The target was a TfoX-like protein from Gammaproteobacteria, possibly a single domain of it, and the binder was an antibody Fv with a heavy chain (HC) and a light chain (LC).

Target sequence: MTDHRLIDLPNIGAYSAHELERVDIVTAHDLRQLGAVQAFHRVWFHAERKPTENLLWALAGALDGRHWKSYDYHEKQALLNALEAHRKAQTLHDELQA

Starting Fv: VH: EVQLVESGGGLVQPGKSLKLSCEASGFTFSDSSMHWVRQAPGRGLESVAYIKGYSGKAKYADAVKGRFTVSRDNAKNLLFLQMNILKSEDTAMYYCARLSLFHAYWGQGTMVTVSS VL: DIQMTQSPSSLPASLGDRVTINCQASQDIGRFLNWYQQKPGKAPKLLIYYANRLADGVPSRFSGSGSGRDSSFTISSLESEDIGSYYCQQSYNGLRTFGPGTKLEIK

Computed backbone of the complex, before any changes:
Amino acid sequence: MTDHRLIDLPNIGAYSAHELERVDIVTAHDLRQLGAVQAFHRVWFHAERKPTENLLWALAGALDGRHWKSYDYHEKQALLNALEAHRKAQTLHDELQA
Amino acid sequence: EVQLVESGGGLVQPGKSLKLSCEASGFTFSDSSMHWVRQAPGRGLESVAYIKGYSGKAKYADAVKGRFTVSRDNAKNLLFLQMNILKSEDTAMYYCARLSLFHAYWGQGTMVTVSS
Amino acid sequence: DIQMTQSPSSLPASLGDRVTINCQASQDIGRFLNWYQQKPGKAPKLLIYYANRLADGVPSRFSGSGSGRDSSFTISSLESEDIGSYYCQQSYNGLRTFGPGTKLEIK
Repeated sequence: MTDHRLIDLPNIGAYSAHELERVDIVTAHDLRQLGAVQAFHRVWFHAERKPTENLLWALAGALDGRHWKSYDYHEKQALLNALEAHRKAQTLHDELQA
Repeated sequence: EVQLVESGGGLVQPGKSLKLSCEASGFTFSDSSMHWVRQAPGRGLESVAYIKGYSGKAKYADAVKGRFTVSRDNAKNLLFLQMNILKSEDTAMYYCARLSLFHAYWGQGTMVTVSS
Repeated sequence: DIQMTQSPSSLPASLGDRVTINCQASQDIGRFLNWYQQKPGKAPKLLIYYANRLADGVPSRFSGSGSGRDSSFTISSLESEDIGSYYCQQSYNGLRTFGPGTKLEIK
């Protein structure tokens, strides 16, 4: 029942919570519904200063309930591959509607 | 509703192999991290293996490294545990689990008995 | 692997007692620590996540605390339905390791 604020999640501090809120990702429920990859992409796409990939690990870890520093090289590559797949799917969608 | 159903357990001799399956439903399987956890009769819970979604690399407990392999088929919502060179100490109930921040979903388990 | 220890291993208690179970990790895990309850013949049930957060539907008599290497779990007033085994579990990394368990019994 309780819908947590983003800053109350593991891995997510005040700066990151603010960045997410600016793109309408306000609560833990919002983040969970969207997922780490889509949330990161939304922040990245709309940001004046692009977030580092540390935000991607932080978001994935928050949802998975683990520390963002515990992601090894291969786990990070899997997240980056998922991000790339998301971007490609978004581009194809936009092209088919044009 | 999240459901996890394990299968493939049974009685095997030491040194032999067995492959467990877990069928998942009620959530987006392909981007979910999945876990195998075992429990020997009368004993505590012991993590066996973990695999991240989107074909992430698996991690294994020291006791099973080199003998067990976890894999997944995202198109069929299946998680597998290939167990090779089985030992008597591998005798346990094997659970398939999805462990996230807010929720832990477990299957009913499948029993593996390694005995001569 | 991150090793987890847990004490006591067996805990006889009376209804209404305050019950405390301790857990220690082999390294600093921050607040990445969960508590599970397991009834005989059943899969484990998540009670506490991120050291002190109640999982959905878990009664408020259950609580957790701790950070770093040391954590604890408390039942403020033991009820008969609380009988079972309790496990801490680190969630710092992907290979969630468990403590050896505490068997809670009614005296």

Residues are numbered sequentially along each chain, without an antibody numbering scheme. The target site took in the N-terminal stretch around His4, Asp8 and Pro10, a helix ending in Ala62, Leu63 and Asp64, and the following loop of Gly65, Arg66 and His67. It continued through Tyr71 and Asp72 into the helix bearing His74, Glu75 and Ala82.

All structures were modelled, and every verdict on binding is a prediction from the computed interface, not a measurement. Each design was made from, and compared with, the best one so far, called the template.

## Design 1: LC Y50D

LC Y50D, in CDR-L2, ranked far worse than the starting Fv. LC Tyr50 had rested against target Pro10, a favorable pairing of aromatic and proline rings. The aspartate variant yielded no reliable pose, so its contacts could not be read, but a short, charged side chain would be a poor cover for that nonpolar surface.

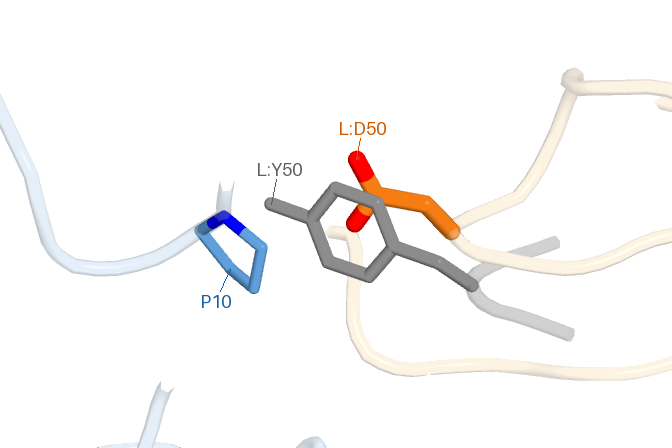
LC Y50D beside target Pro10, with the old side chain in gray, the new one in orange and target residues in blue. In every panel, a dashed line is a polar contact in that particular model; the text counts only contacts that most of the models share.

## Design 2: HC K57Y

With HC K57Y, in CDR-H2, the modelled interface improved. The lysine had lain against target His74. Tyrosine kept that contact, extended it over target Asp72 and Glu75, and hydrogen-bonded to Asp72, while HC Lys52 gained a salt bridge to target Asp64. A broad ring with a polar tip probably suited this surface better than a flexible chain. This design became the template.

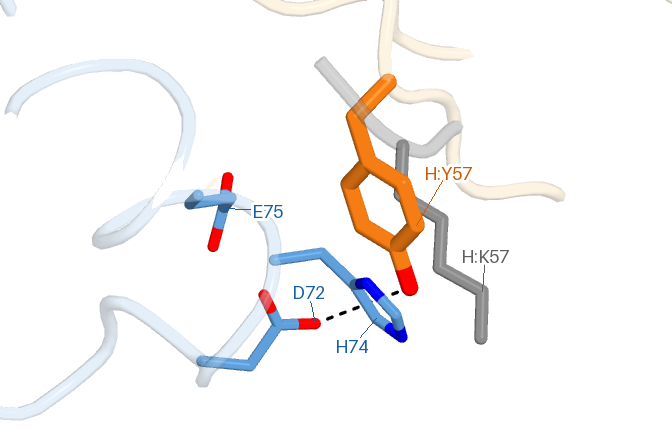
HC K57Y with target Asp72, His74 and Glu75.

## Design 3: HC L101G

The predicted effect of HC L101G, in CDR-H3, was negative. The leucine had packed against target Pro10 and Gly65, with a main-chain hydrogen bond to target Leu63. Glycine lost both the packing and the bond, only grazing the stretch from Ala62 to Gly65. A new hydrogen bond from HC Ser33 to target Asp64 apparently did not compensate.

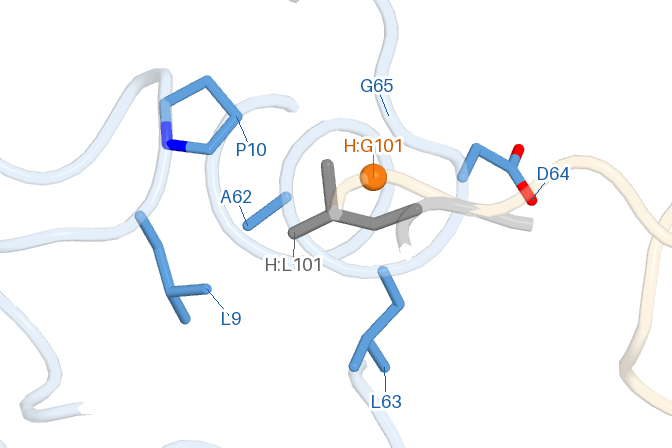
HC L101G with target Pro10 and Ala62 through Gly65.

## Design 4: LC F32M

LC F32M, in CDR-L1, was predicted to impair binding. The phenylalanine ring had spanned target Pro10, Gly65, Arg66 and His67, and methionine reached all but Gly65. HC Leu101 also lost its main-chain bond to target Leu63, and HC Lys52 left target Tyr71. A flexible side chain seemed an incomplete replacement for a flat ring against this loop.

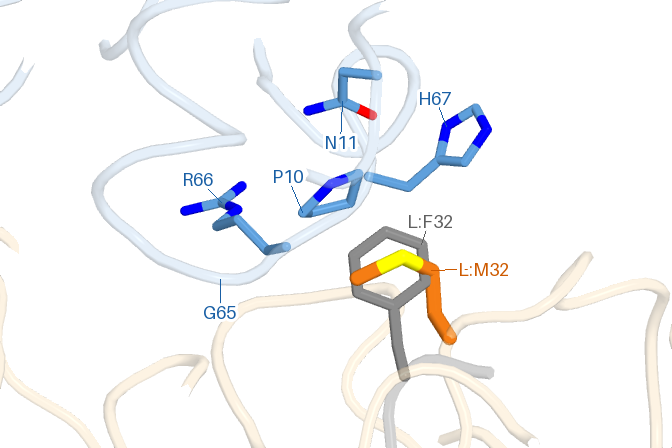
LC F32M with target Pro10, Gly65, Arg66 and His67.

## Design 5: HC F102D

HC F102D, in CDR-H3, left the ranking essentially unchanged. The phenylalanine had packed against target His4, Leu9, Ala28 and Arg32; aspartate gave this up and formed a salt bridge with Arg32. The charge pair may have offset the lost packing, but with no net gain the template kept HC Phe102.

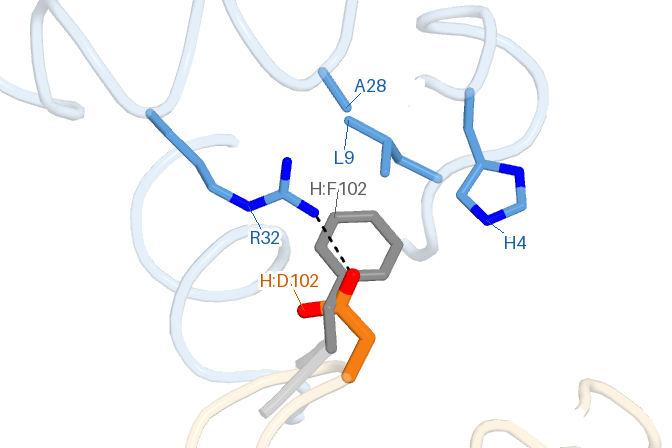
HC F102D with target His4, Leu9, Ala28 and Arg32.

## Design 6: LC R96H

The modelled interface deteriorated with LC R96H, in CDR-L3. The arginine had donated a hydrogen bond to the backbone of target Asp64, at the end of a helix where carbonyls tend to be exposed. Histidine, shorter and mostly neutral, made no lasting contact with the target, probably for lack of reach. HC Lys52 also lost its packing against target Tyr71.

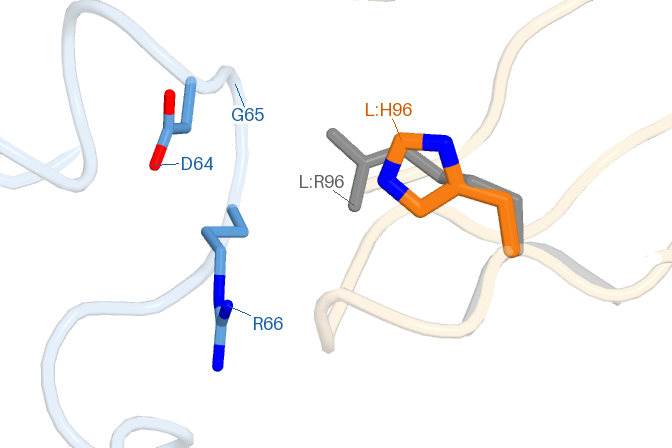
LC R96H with target Asp64, Gly65 and Arg66.

## Design 7: LC G94S

LC G94S, also in CDR-L3, was inferior by the score. Glycine and serine alike only brushed target Arg66, so the local contacts did not explain the result. The differences lay elsewhere: HC Tyr50 traded its hydrogen bond to target Glu75 for one to Asp64, and HC Leu101 lost its bond to target Leu63. Even a small side chain here may have shifted how the Fv sat.

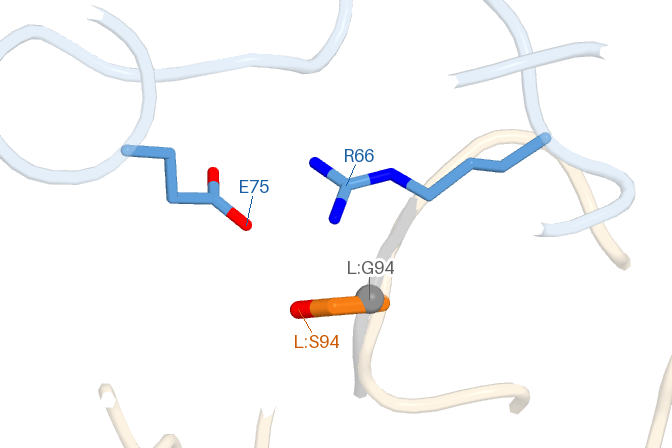
LC G94S with target Arg66 and Glu75.

## Design 8: LC F32V

LC F32V was predicted to impair binding severely. Valine still met target Arg66 and His67, but lost the phenylalanine's contacts with both Pro10 and Gly65, and HC Leu101 slipped off target Gly65 too. From phenylalanine to methionine to valine, coverage and ranking fell together, suggesting that this position needed enough surface to bridge target Pro10 and the loop around Arg66.

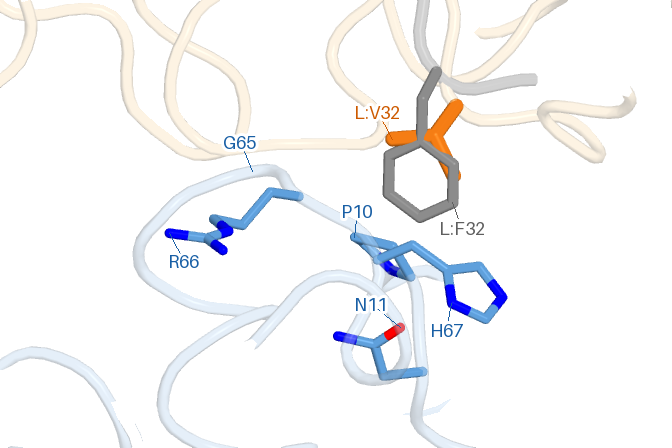
LC F32V with target Pro10, Gly65, Arg66 and His67.

## Design 9: LC R53Y

LC R53Y, in CDR-L2, ranked better. The arginine had hydrogen-bonded to the backbone of target Asp8 in the starting model, but in the template it made only glancing contact with Asp8 and His4. Tyrosine formed that hydrogen bond and packed against target His4 as well, its rigid ring plausibly helping to hold the hydroxyl in place. This design became the template, now carrying HC K57Y + LC R53Y.

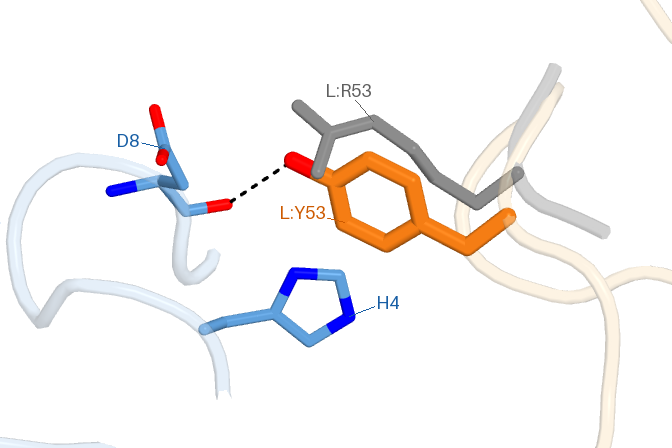
LC R53Y with target His4 and Asp8.

## Design 10: HC L101S

HC L101S ranked worse than the new template. Serine kept the main-chain bond to target Leu63, packed against that residue, and added hydrogen bonds to the backbone of target Ala62, Leu63 and Gly65. It gave up the leucine's packing against target Pro10, Ala62 and Gly65. The extra bonds may not have repaid the cost of taking a hydroxyl out of water.

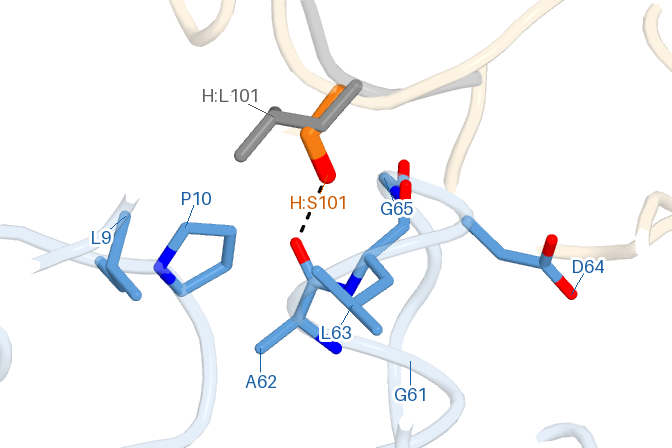
HC L101S with target Pro10, Ala62, Leu63 and Gly65.

## Design 11: HC L101G

On this template, HC L101G had no appreciable predicted effect. The leucine's packing was lost as in design 3, but this time the main-chain bond to target Leu63 survived, and HC Phe102 gained contact with Leu63. That adjustment may explain why glycine was tolerated here, although serine had shown that the bond alone was not enough. The template kept HC Leu101.

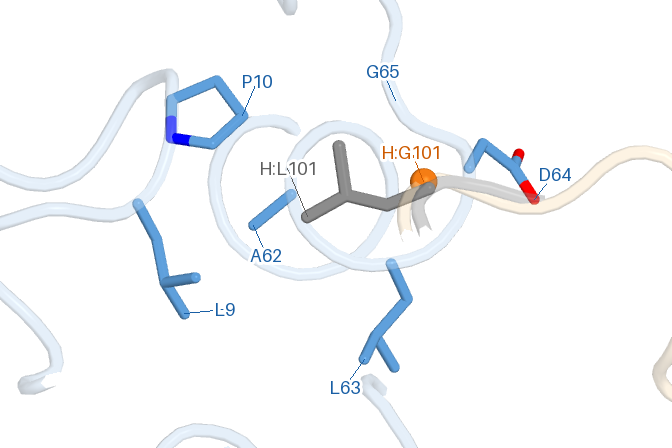
HC L101G with target Pro10, Ala62, Leu63 and Gly65.

## Design 12: HC Y54F

HC Y54F, in CDR-H2, ranked about level with the template and was not carried forward. The tyrosine had packed against a nonpolar patch of target Val37, Leu79 and Ala82, whereas phenylalanine retained only Ala82. The hydroxyl had made no hydrogen bond to the target, and both it and the extra reach appeared dispensable.

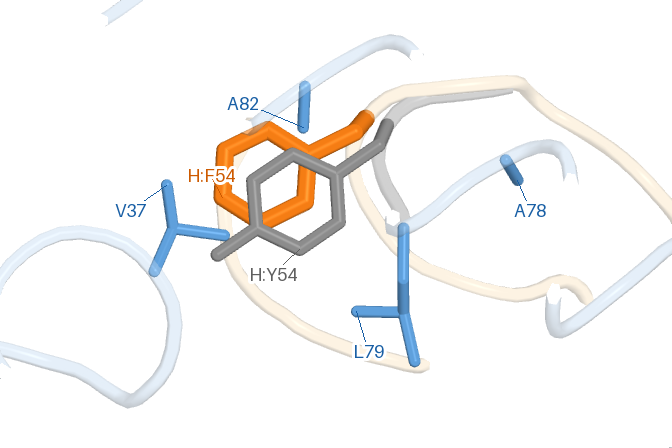
HC Y54F with target Val37, Leu79 and Ala82.

## Design 13: LC Y53L

For LC Y53L, the predicted effect was negative. Leucine kept neither the tyrosine's packing against target His4 nor its hydrogen bond to the Asp8 backbone, and found no stable partner of its own. HC Lys52 also came off target Glu75. Taken with the arginine, this suggested that the position favored a ring with a hydrogen-bond donor over either charge or plain hydrophobicity.

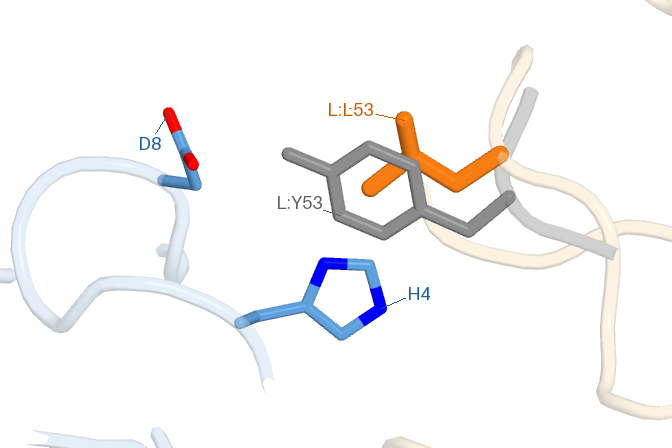
LC Y53L with target His4 and Asp8.

## Design 14: LC Y50R

With LC Y50R, the modelled interface deteriorated sharply. Arginine still lay against target Pro10 and even added hydrogen bonds to the backbone of Asp8 and Leu9. However, HC Lys52 lost its packing against target Tyr71 and Glu75, and HC Leu101 lost its bond to target Leu63. Both charges had now fared badly here, which suggested that a neutral ring on Pro10 helped seat the whole Fv.

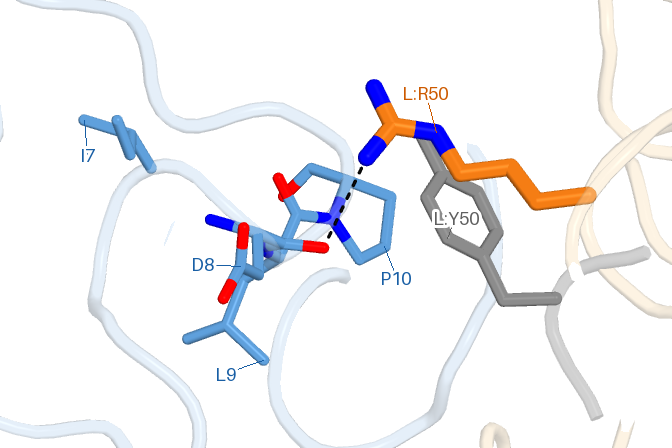
LC Y50R with target Asp8, Leu9 and Pro10.

## Design 15: HC L101Y

HC L101Y was far inferior by the score. Tyrosine kept the main-chain bond to target Leu63 and the packing against Pro10 and Gly65, while exchanging Ala62 for Leu9 and Leu63. These contacts did not account for so large a drop. One possibility is that the ring was too bulky for a space that accommodated leucine and, on this template, glycine.

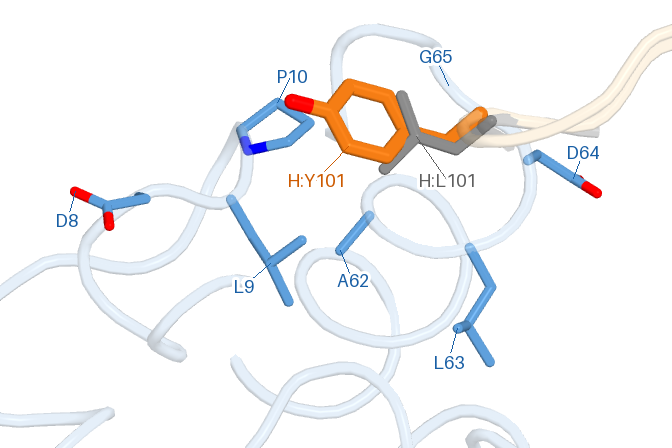
HC L101Y with target Leu9, Pro10, Leu63 and Gly65.

## Design 16: LC Y92H

LC Y92H, in CDR-L3, was predicted to make little difference to binding. Histidine preserved the hydrogen bonds from the binder's backbone to target His67 and Ser70 and still packed against His67, losing only the packing against Ser70. The main chain probably did much of the work here, leaving some freedom in the choice of ring. LC Tyr92 stayed in the template.

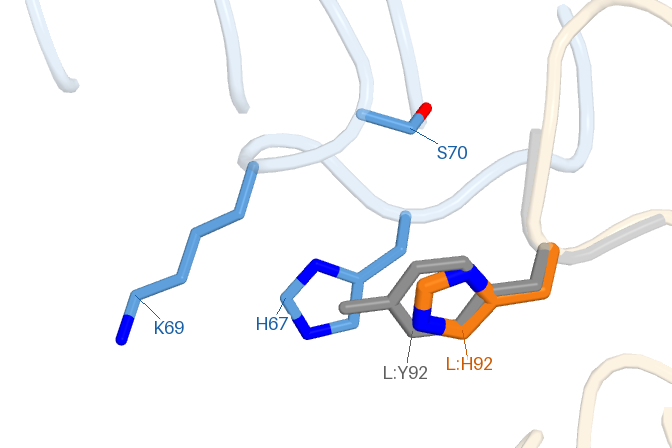
LC Y92H with target His67 and Ser70.

## Design 17: LC G94M

LC G94M ranked worse. Where glycine had scarcely reached target Arg66, methionine packed against both Arg66 and Asp64. But HC Tyr50 lost its hydrogen bond to Arg66, and HC Lys52 left target Tyr71 and lay close to the similarly charged Arg66. As with serine, adding a side chain seemed to disturb the surrounding contacts, although glycine's backbone freedom could also have mattered.

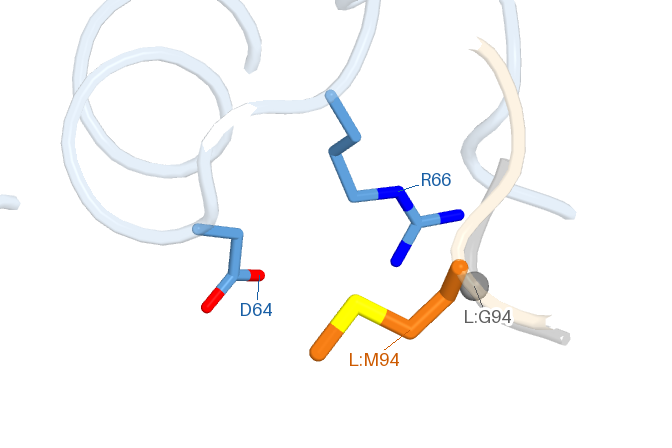
LC G94M with target Asp64 and Arg66.

## Design 18: HC Y50D

After HC Y50D, in CDR-H2, the modelled interface was neither clearly better nor worse. The tyrosine had hydrogen-bonded to target Arg66 and Glu75 and packed against Glu75, while aspartate made no persistent contact. HC Lys52 again left target Tyr71 and approached Arg66. The contacts did not explain this tolerance, and it cautioned against blaming the same losses alone for the LC Gly94 results. The substitution was not kept.

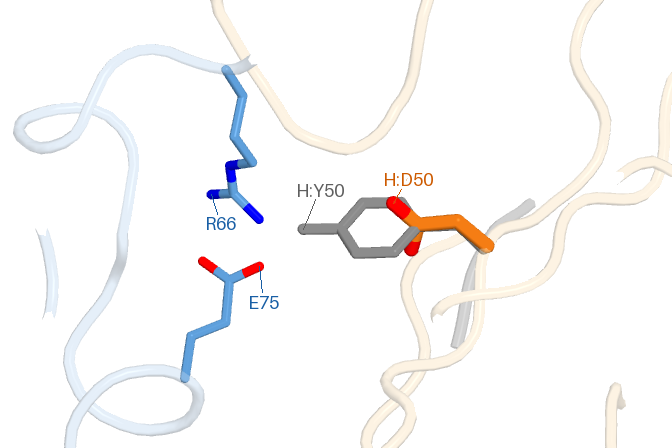
HC Y50D with target Arg66 and Glu75.

The best design overall was design 9, carrying HC K57Y + LC R53Y. It ranked far better than the starting Fv, and its interface was predicted with confidence.

Final Fv: VH: EVQLVESGGGLVQPGKSLKLSCEASGFTFSDSSMHWVRQAPGRGLESVAYIKGYSGYAKYADAVKGRFTVSRDNAKNLLFLQMNILKSEDTAMYYCARLSLFHAYWGQGTMVTVSS VL: DIQMTQSPSSLPASLGDRVTINCQASQDIGRFLNWYQQKPGKAPKLLIYYANYLADGVPSRFSGSGSGRDSSFTISSLESEDIGSYYCQQSYNGLRTFGPGTKLEIK

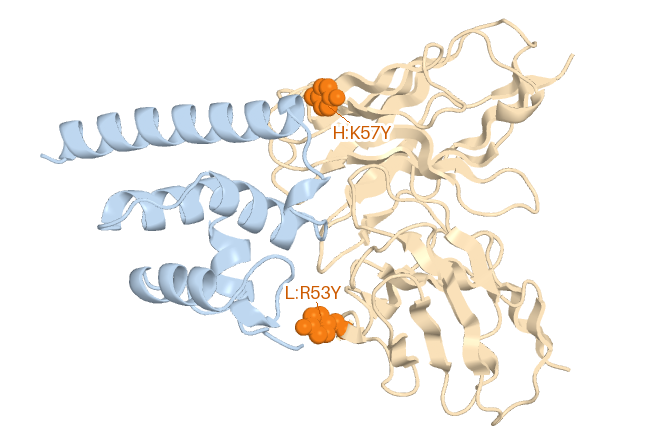
The final complex, with the target in pale blue, the Fv in pale orange and the side chains from HC K57Y + LC R53Y as orange spheres.

## What the target wants from a binder

The predictions favored a binder that covered target Pro10 and the Gly65 to His67 loop with neutral side chains of the right size. LC Tyr50 and LC Phe32 supplied aromatic faces, and HC Leu101 supplied a medium-sized hydrophobe with a main-chain bond to target Leu63. Next to these, the models preferred the long donor of LC Arg96 at the target Asp64 backbone, and glycine at LC position 94.

Both predicted gains came at the flanks, where tyrosine replaced a flexible basic residue and combined packing with a hydrogen bond: HC Tyr57 against target Asp72, His74 and Glu75, and LC Tyr53 against target His4 and Asp8. There was more latitude at HC positions 50, 54 and 102 and LC position 92, though only a single alternative was tried at each.

The predictions argued most strongly against a charge at LC position 50, a small branched residue at LC position 32 and a bulky ring at HC position 101. They also disfavored serine at HC 101, methionine at LC 32, leucine at LC 53, histidine at LC 96 and added side chains at LC 94, while glycine at HC 101 depended on the template. Extra hydrogen bonds alone were a poor guide; the models favored those that came with good packing and left the cover over target Pro10 intact.